The target is a PqqD family protein from a Verrucomicrobiota bacterium.

Target sequence: MTMDSIVVAGNDQVTTDLDGETIGLQMANGIYFNLNPVGTSVWKLIQEPRKVRRIYEELINEYTVQPEVCERDLLALLQQLAEAQLVIVES

Starting nanobody binder, numbered sequentially along the chain: EVQLVESGGGLVQAGESLRLSCAASGSIDPDPWMGWYRQPPGKQREGVAAISNFGLKLYAESVKGRFAISKANAKNTVYLQMNSLRPEDTAVYYCKVEQGSDGYWGQGTQVTVSS

Every structure and outcome here is predicted, and none is measured.

Problem: Compared with the running best, for now the starting design, does swapping the binder's leucine 58 to valine improve binding?

Solution: No, predicted binding declines sharply. Leu58, in the CDR2 region, rests against the target's Ile31, Phe33 and Ala84, while the variant has no reliable pose. Valine is shorter and branches closer to the backbone, so it may fit this hydrophobic patch poorly.

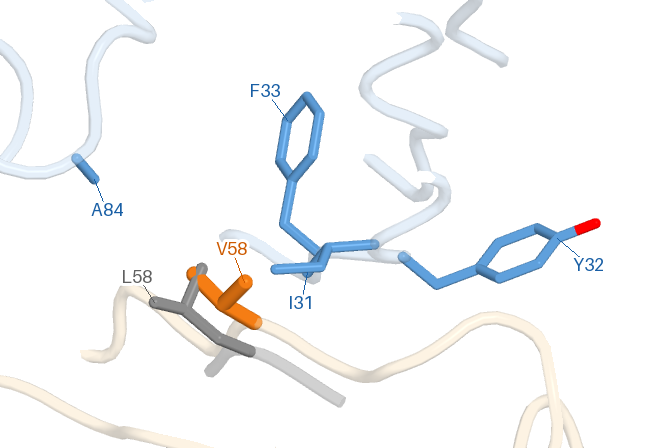
Leucine 58 (old side chain, gray) to valine (new, orange), with the target's Ile31, Tyr32, Phe33 and Ala84 in blue. These views use one predicted model apiece and draw its polar contacts as dashes; the text follows the consensus of the predictions, so the two can differ.

Problem: If you try leucine 56 to phenylalanine in the binder, what outcome do you anticipate?

Solution: A large decline in predicted binding. Leu56 nestles against the target's Leu35 and Leu81, and with phenylalanine the binder cannot be placed confidently. Both side chains are hydrophobic, so the ring's size or shape is the likely trouble.

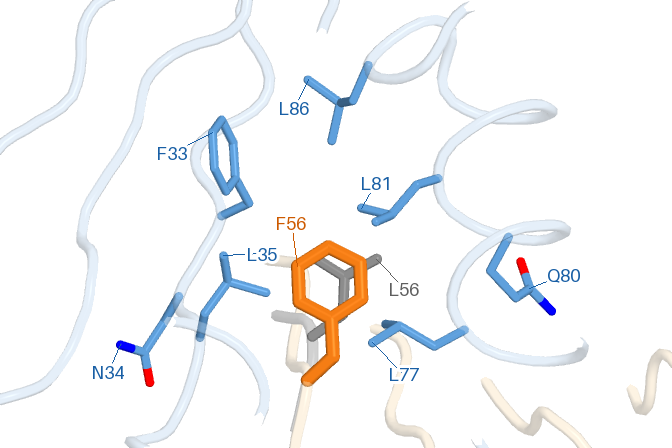
Leucine 56 to phenylalanine, with target residues including Leu35 and Leu81.

Problem: Is a binder with aspartate 31 to phenylalanine and lysine 57 to isoleucine an improvement or a regression over the running best?

Solution: A predicted regression. Asp31 has a backbone hydrogen bond to the target's Gln80, and Lys57 pairs backbone to backbone with the target's Asn34. The variant's pose is uncertain, and neither swap can be singled out.

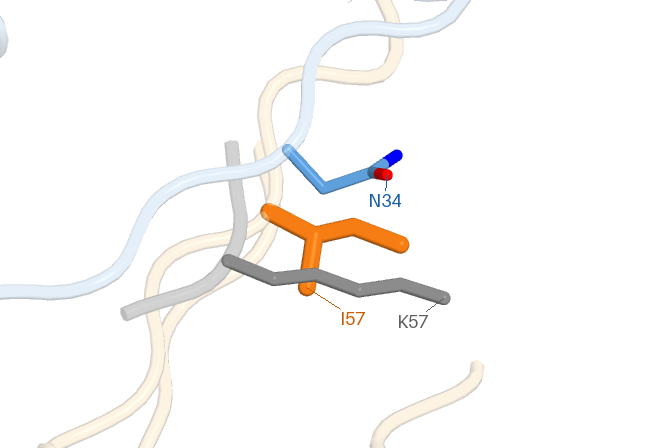
Lysine 57 to isoleucine, with the target's Asn34.

Problem: Does leucine 58 to isoleucine leave the binder's affinity intact?

Solution: No, predicted affinity drops steeply. No dependable pose replaces leucine's fit against the target's Ile31, Phe33 and Ala84. Isoleucine matches leucine in size but branches early, like valine, which suggests that shape matters here.

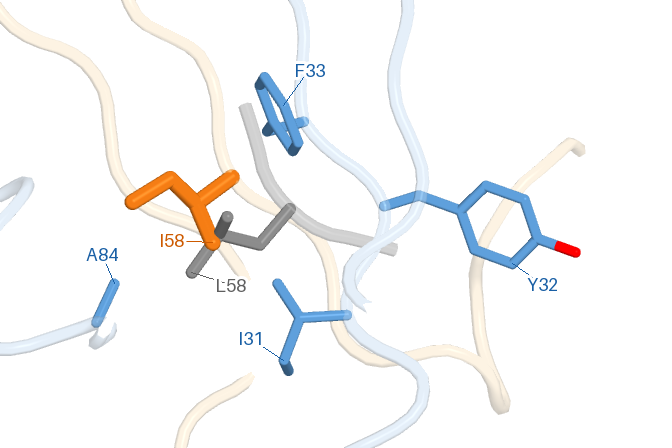
Leucine 58 to isoleucine, with the target's Ile31, Tyr32, Phe33 and Ala84.

Problem: Does swapping the binder's tyrosine 59 to leucine improve on the running best?

Solution: No, modelled binding declines. Tyr59 shares a backbone hydrogen bond with the target's Tyr32, and the variant finds no clear placement. Leucine has the same backbone groups, so that bond alone does not explain the loss.

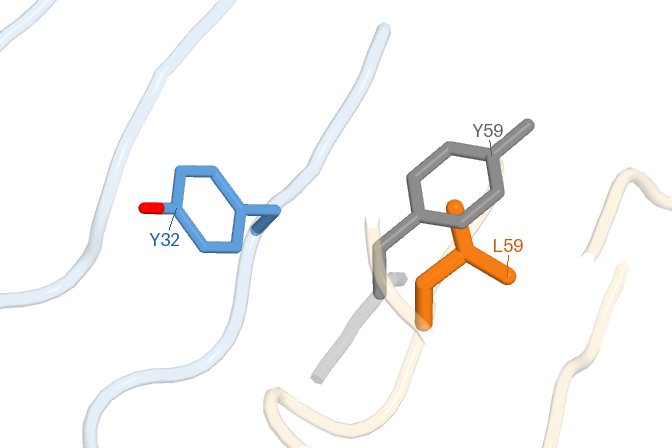
Tyrosine 59 to leucine, with the target's Tyr32.

Problem: What do you anticipate from phenylalanine 54 to glycine plus tyrosine 59 to glutamate in the binder?

Solution: A decline in predicted binding. Phe54 lies against the target's helical residues Asp73, Ala76, Leu77 and Gln80, and glycine has no side chain to cover them. That may hurt, but the new pose is unreliable and Glu59 could also be responsible.

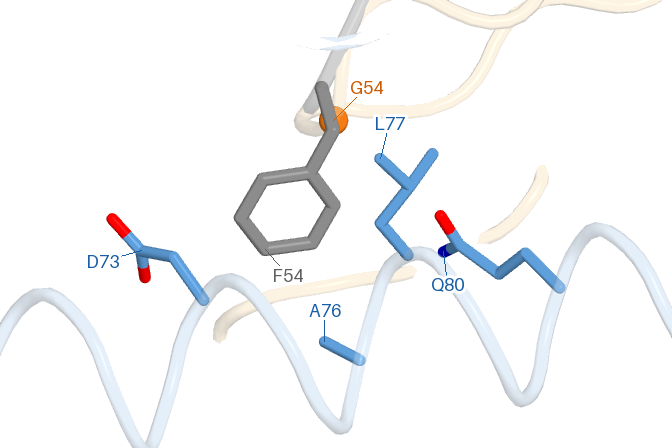
Phenylalanine 54 to glycine, with the target's Asp73, Ala76, Leu77 and Gln80.

Problem: Is a binder with phenylalanine 54 to proline and lysine 57 to histidine an improvement or a regression?

Solution: A large predicted regression, with no trustworthy pose. Proline removes the aromatic ring from the target's helix and constrains the loop, while His57 alters the residue paired with the target's Asn34. Either could contribute.

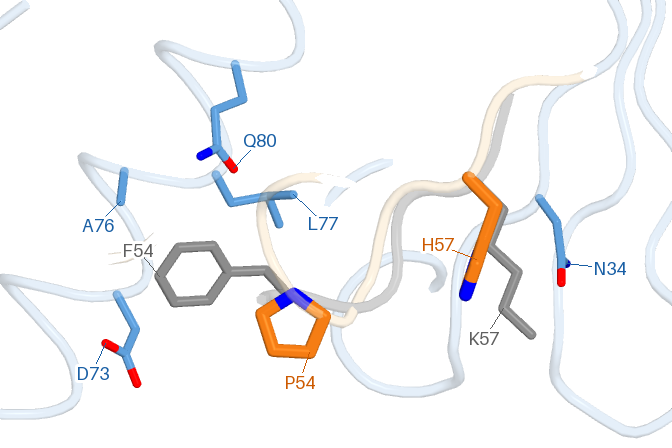
Phenylalanine 54 to proline and lysine 57 to histidine, with the target's Asn34, Asp73, Ala76, Leu77 and Gln80.

Problem: Do aspartate 31 to methionine and leucine 56 to phenylalanine leave the binder's affinity intact?

Solution: No, computed affinity falls a long way. The pose is too uncertain to tell whether the old contacts with the target's Gln80, Leu35 and Leu81 survive. Phe56 is very costly alone, and Met31 does not rescue it.

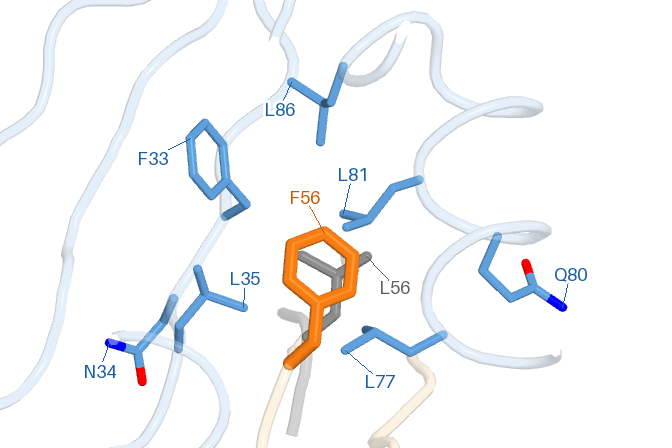
Leucine 56 to phenylalanine, with target residues including Leu35, Gln80 and Leu81.

Problem: Compared with the running best, does a binder with phenylalanine 54 to tyrosine and glycine 103 to aspartate bind better?

Solution: Yes, predicted binding improves, and both swaps enter the running best. Like phenylalanine, Tyr54 covers the target's Asp73, Ala76, Leu77 and Gln80. The binder's Leu56 now touches that glutamine, while its Asp31 loses the backbone bond to it. Position 103, in CDR3, makes no lasting target contact before or after. A hydroxyl may suit this partly polar helix, but the credit cannot be divided between the swaps.

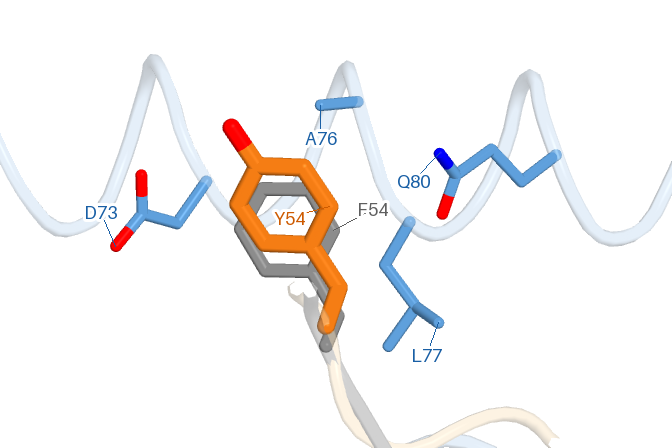
Phenylalanine 54 to tyrosine, with the target's Asp73, Ala76, Leu77 and Gln80.

Problem: If you try tyrosine 54 to histidine in the binder, what do you expect?

Solution: A large improvement in predicted binding, so His54 is carried forward. It keeps tyrosine's contacts with the target's Asp73, Ala76 and Leu77 but lets go of Gln80, which regains its bond to the binder's Asp31 backbone. A smaller polar side chain seems to fit this helix more comfortably.

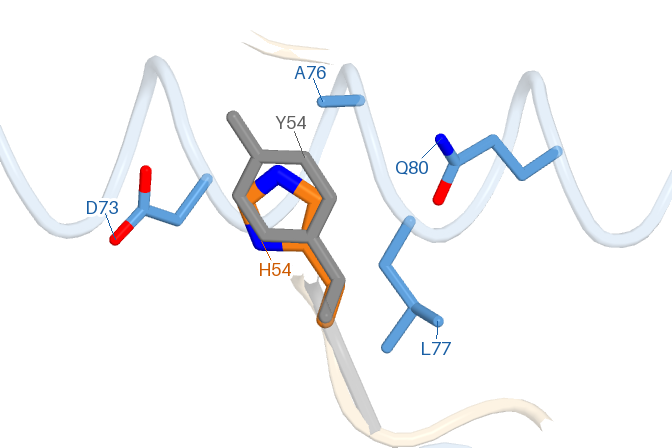
Tyrosine 54 to histidine, with the target's Asp73, Ala76, Leu77 and Gln80.

Problem: Is serine 52 to threonine in the binder an improvement or a regression?

Solution: A predicted improvement, and Thr52 joins the running best. It keeps serine's hydrogen bond to the target's Gln80 and also packs against that residue, plausibly through its extra methyl group. The binder's Trp33 gains contact with the target's Ala84, although the Asp31 backbone bond disappears again.

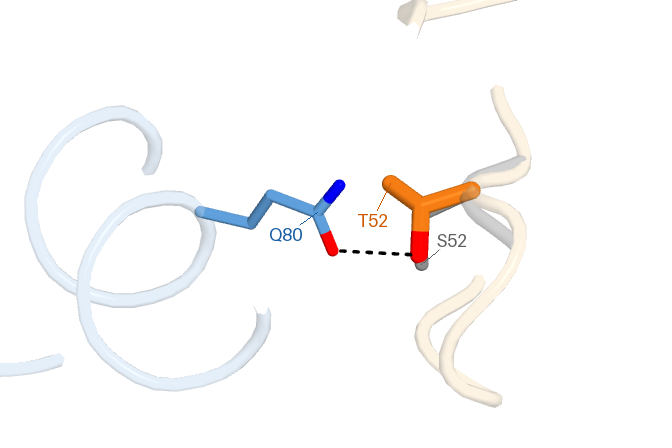
Serine 52 to threonine, with the target's Gln80.

Problem: Does leucine 58 to tryptophan leave the binder's affinity intact?

Solution: No, predicted affinity plunges. Leu58 sits on the target's Ile31 and Phe33 in the running best, whereas the variant has no convincing placement. Tryptophan is probably too bulky. Smaller, equal-sized and larger replacements all fare badly, pointing to a close fit for leucine.

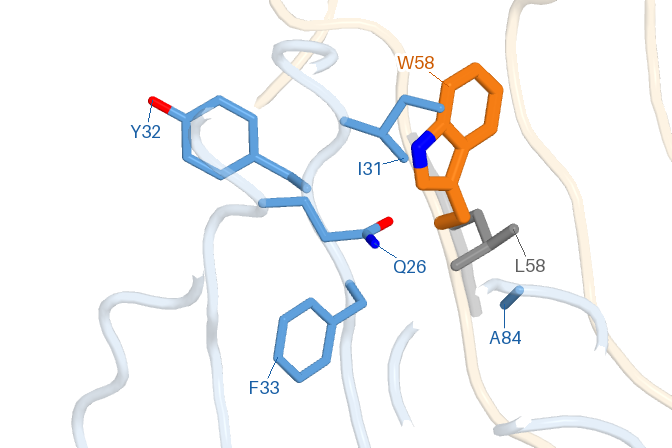
Leucine 58 to tryptophan, laid onto the earlier pose, with target residues including Ile31 and Phe33.

Problem: Does a binder with glycine 55 to histidine and tyrosine 59 to threonine improve on the running best?

Solution: No, computed binding declines. His55 leans on the target's Asn36 but lacks glycine's backbone bond to it, while Thr59 keeps the backbone bond to the target's Tyr32. The binder's His54 slips off the target's Ala76 and Leu77. New hydrogen bonds to the target's Asp73 and Gln80, and contact with its Ala84, apparently do not compensate. Neither swap is tested alone.

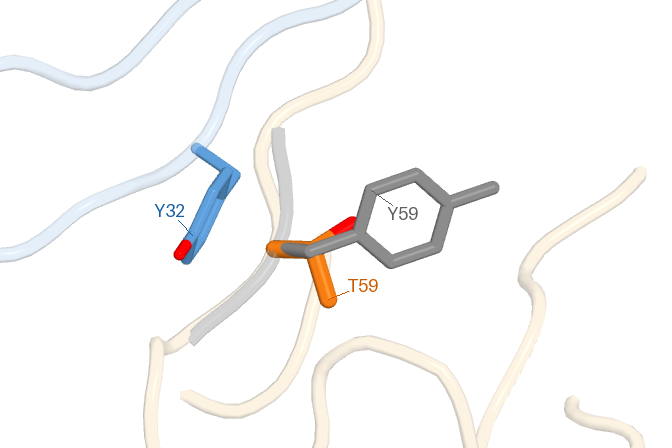
Tyrosine 59 to threonine, with the target's Tyr32.

Problem: What do you anticipate from threonine 52 to asparagine together with histidine 54 to tyrosine in the binder?

Solution: A large decline in modelled binding, with a different pose. Asn52 only grazes the target's Tyr32 instead of holding its Gln80, and Tyr54 makes no stable contact where histidine lies on the helix. Undoing the favorable histidine swap probably contributes, but asparagine's share is unknown.

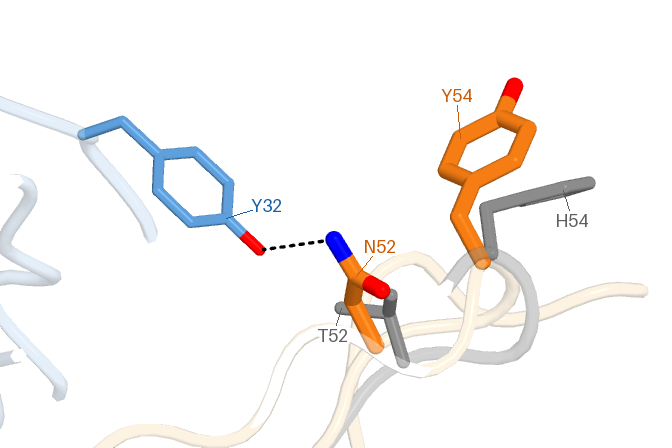
Threonine 52 to asparagine and histidine 54 to tyrosine, with the target's Tyr32 and the old binder laid onto the new pose.

Problem: Is a binder with glycine 55 to tyrosine and leucine 56 to valine an improvement or a regression?

Solution: A severe predicted regression. Tyr55 keeps the backbone bond to the target's Asn36 and adds packing on its Asn36, Val38 and Leu77. Val56 still reaches the target's Leu35 and Leu81, but not Gln80. The binder's His54 loses its packing on the helix, perhaps crowded out by tyrosine, though the shorter valine may matter too.

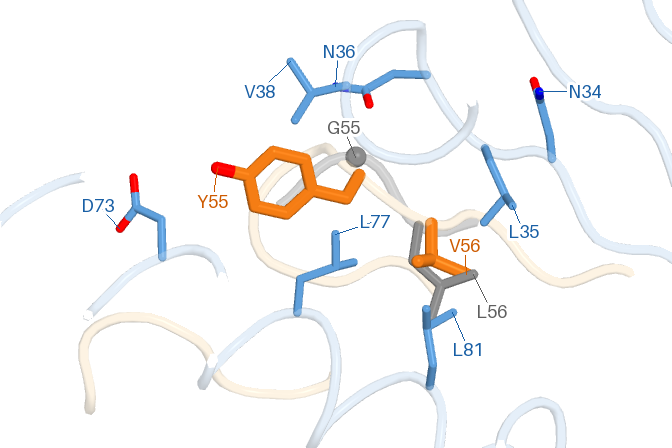
Glycine 55 to tyrosine and leucine 56 to valine, with target residues including Leu35, Asn36, Val38, Leu77 and Leu81.

Problem: Do aspartate 31 to asparagine and threonine 52 to serine leave the binder's affinity intact?

Solution: No, predicted affinity drops sharply. Either residue at 31 merely brushes the target's Ala76 and Gln80. Ser52 keeps the hydrogen bond to that glutamine, but binder positions 52 and 56 stop packing on it, while Leu58 picks up the target's Ala84. Losing threonine likely hurts, though these modest changes do not fully explain so large a drop.

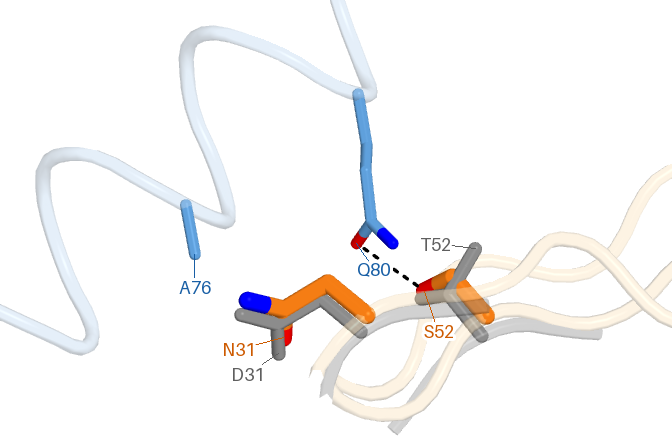
Aspartate 31 to asparagine and threonine 52 to serine, with the target's Ala76 and Gln80.

Problem: Compared with the running best, does swapping the binder's tryptophan 33 to histidine improve binding?

Solution: No, predicted binding declines greatly. Trp33, in CDR1, presses on the target's Gln80 and Ala84 and hydrogen bonds to its Glu83. The variant cannot be positioned reliably. Histidine can also donate a hydrogen bond, but is probably too small to do both jobs.

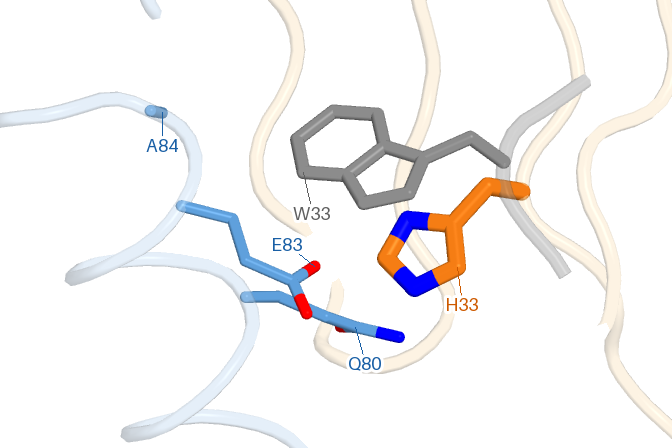
Tryptophan 33 to histidine, laid onto the earlier pose, with the target's Gln80, Glu83 and Ala84.

Problem: If you try histidine 54 to glutamate in the binder, what outcome do you anticipate?

Solution: Essentially no change in predicted binding, so His54 stays. Glu54 keeps the packing on the target's Asp73, Ala76 and Leu77, adding Gln80 and a backbone bond to Asn36. The binder's Asp31 also bonds to that glutamine. However, glutamate brings a negative charge near the target's Asp73, and the target's Asn36 and Leu35 lose their links to binder residues Gly55 and Leu56, respectively. Gains and losses appear to cancel.

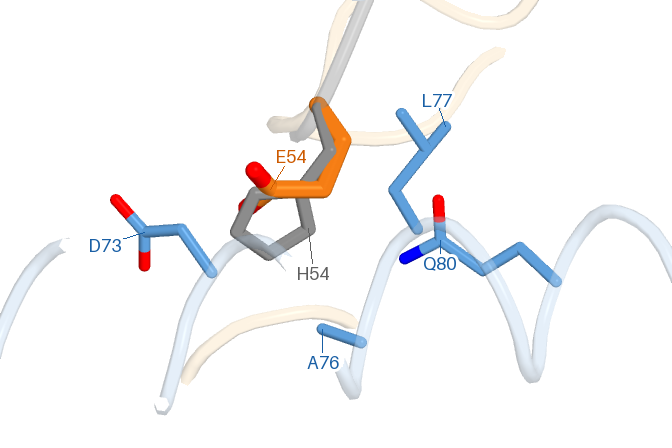
Histidine 54 to glutamate, with the target's Asp73, Ala76, Leu77 and Gln80.

Problem: In the current binder, is leucine 56 to phenylalanine an improvement or a regression?

Solution: A large predicted regression again. Phe56 keeps leucine's contacts with the target's Leu35, Gln80 and Leu81 and adds Ala84 and Leu86, while hydrogen bonds appear from the binder's Asp31 and His54. But Trp33 loses the target's Ala84, and His54 loses the target's Ala76 and Leu77. The larger ring seems to gain its contacts at its neighbors' expense.

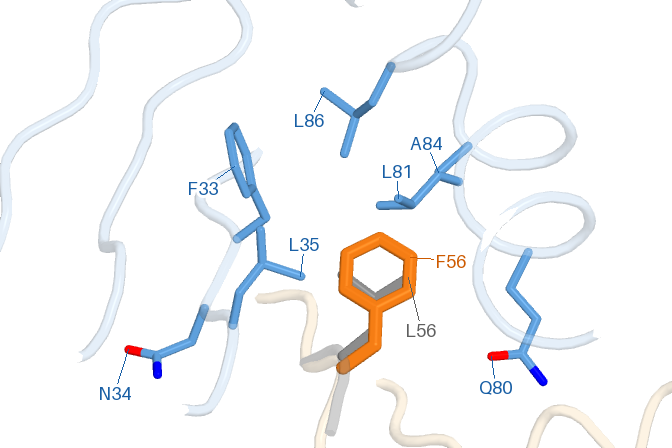
Leucine 56 to phenylalanine, with target residues including Leu35, Gln80, Leu81, Ala84 and Leu86.

The best design overall carries serine 52 to threonine, phenylalanine 54 to histidine and glycine 103 to aspartate. Its interface is modelled with confidence, and it is predicted to bind far better than the start.

Final sequence: EVQLVESGGGLVQAGESLRLSCAASGSIDPDPWMGWYRQPPGKQREGVAAITNHGLKLYAESVKGRFAISKANAKNTVYLQMNSLRPEDTAVYYCKVEQGSDDYWGQGTQVTVSS

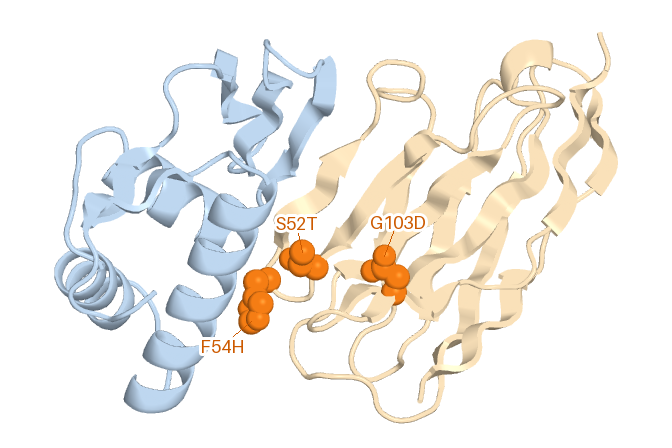
The final complex, with the target pale blue, the binder pale orange and side chains that differ from the start as orange spheres.

So what does this target want? The predictions favor a CDR2 whose backbone runs along the target's strand and adjoining loop, with the binder's Gly55, Lys57 and Tyr59 bonded to the target's Asn36, Asn34 and Tyr32, respectively. The binder's framework residues Glu61 and Lys64 also rest on that target tyrosine. Leucine is the favored side chain at binder positions 56 and 58, the first against the target's Leu35, Gln80 and Leu81, the second against its Ile31 and Phe33.

Facing the target's helix, the predictions favor tryptophan at binder position 33 and threonine at 52, each combining packing with a hydrogen bond. Position 54 does best with a medium-sized polar side chain, either histidine or, about equally, glutamate. The binder's Asp103 has no established benefit of its own.

The predictions argue against aromatic bulk at binder positions 56 and 58, early branching at 58 and a smaller ring at 33. Every trial altering 55, 57 or 59 also loses ground, though mostly in paired swaps. Above all, extra contacts at one position tend not to pay when they pull the binder's residue 54 off the target's Ala76 and Leu77.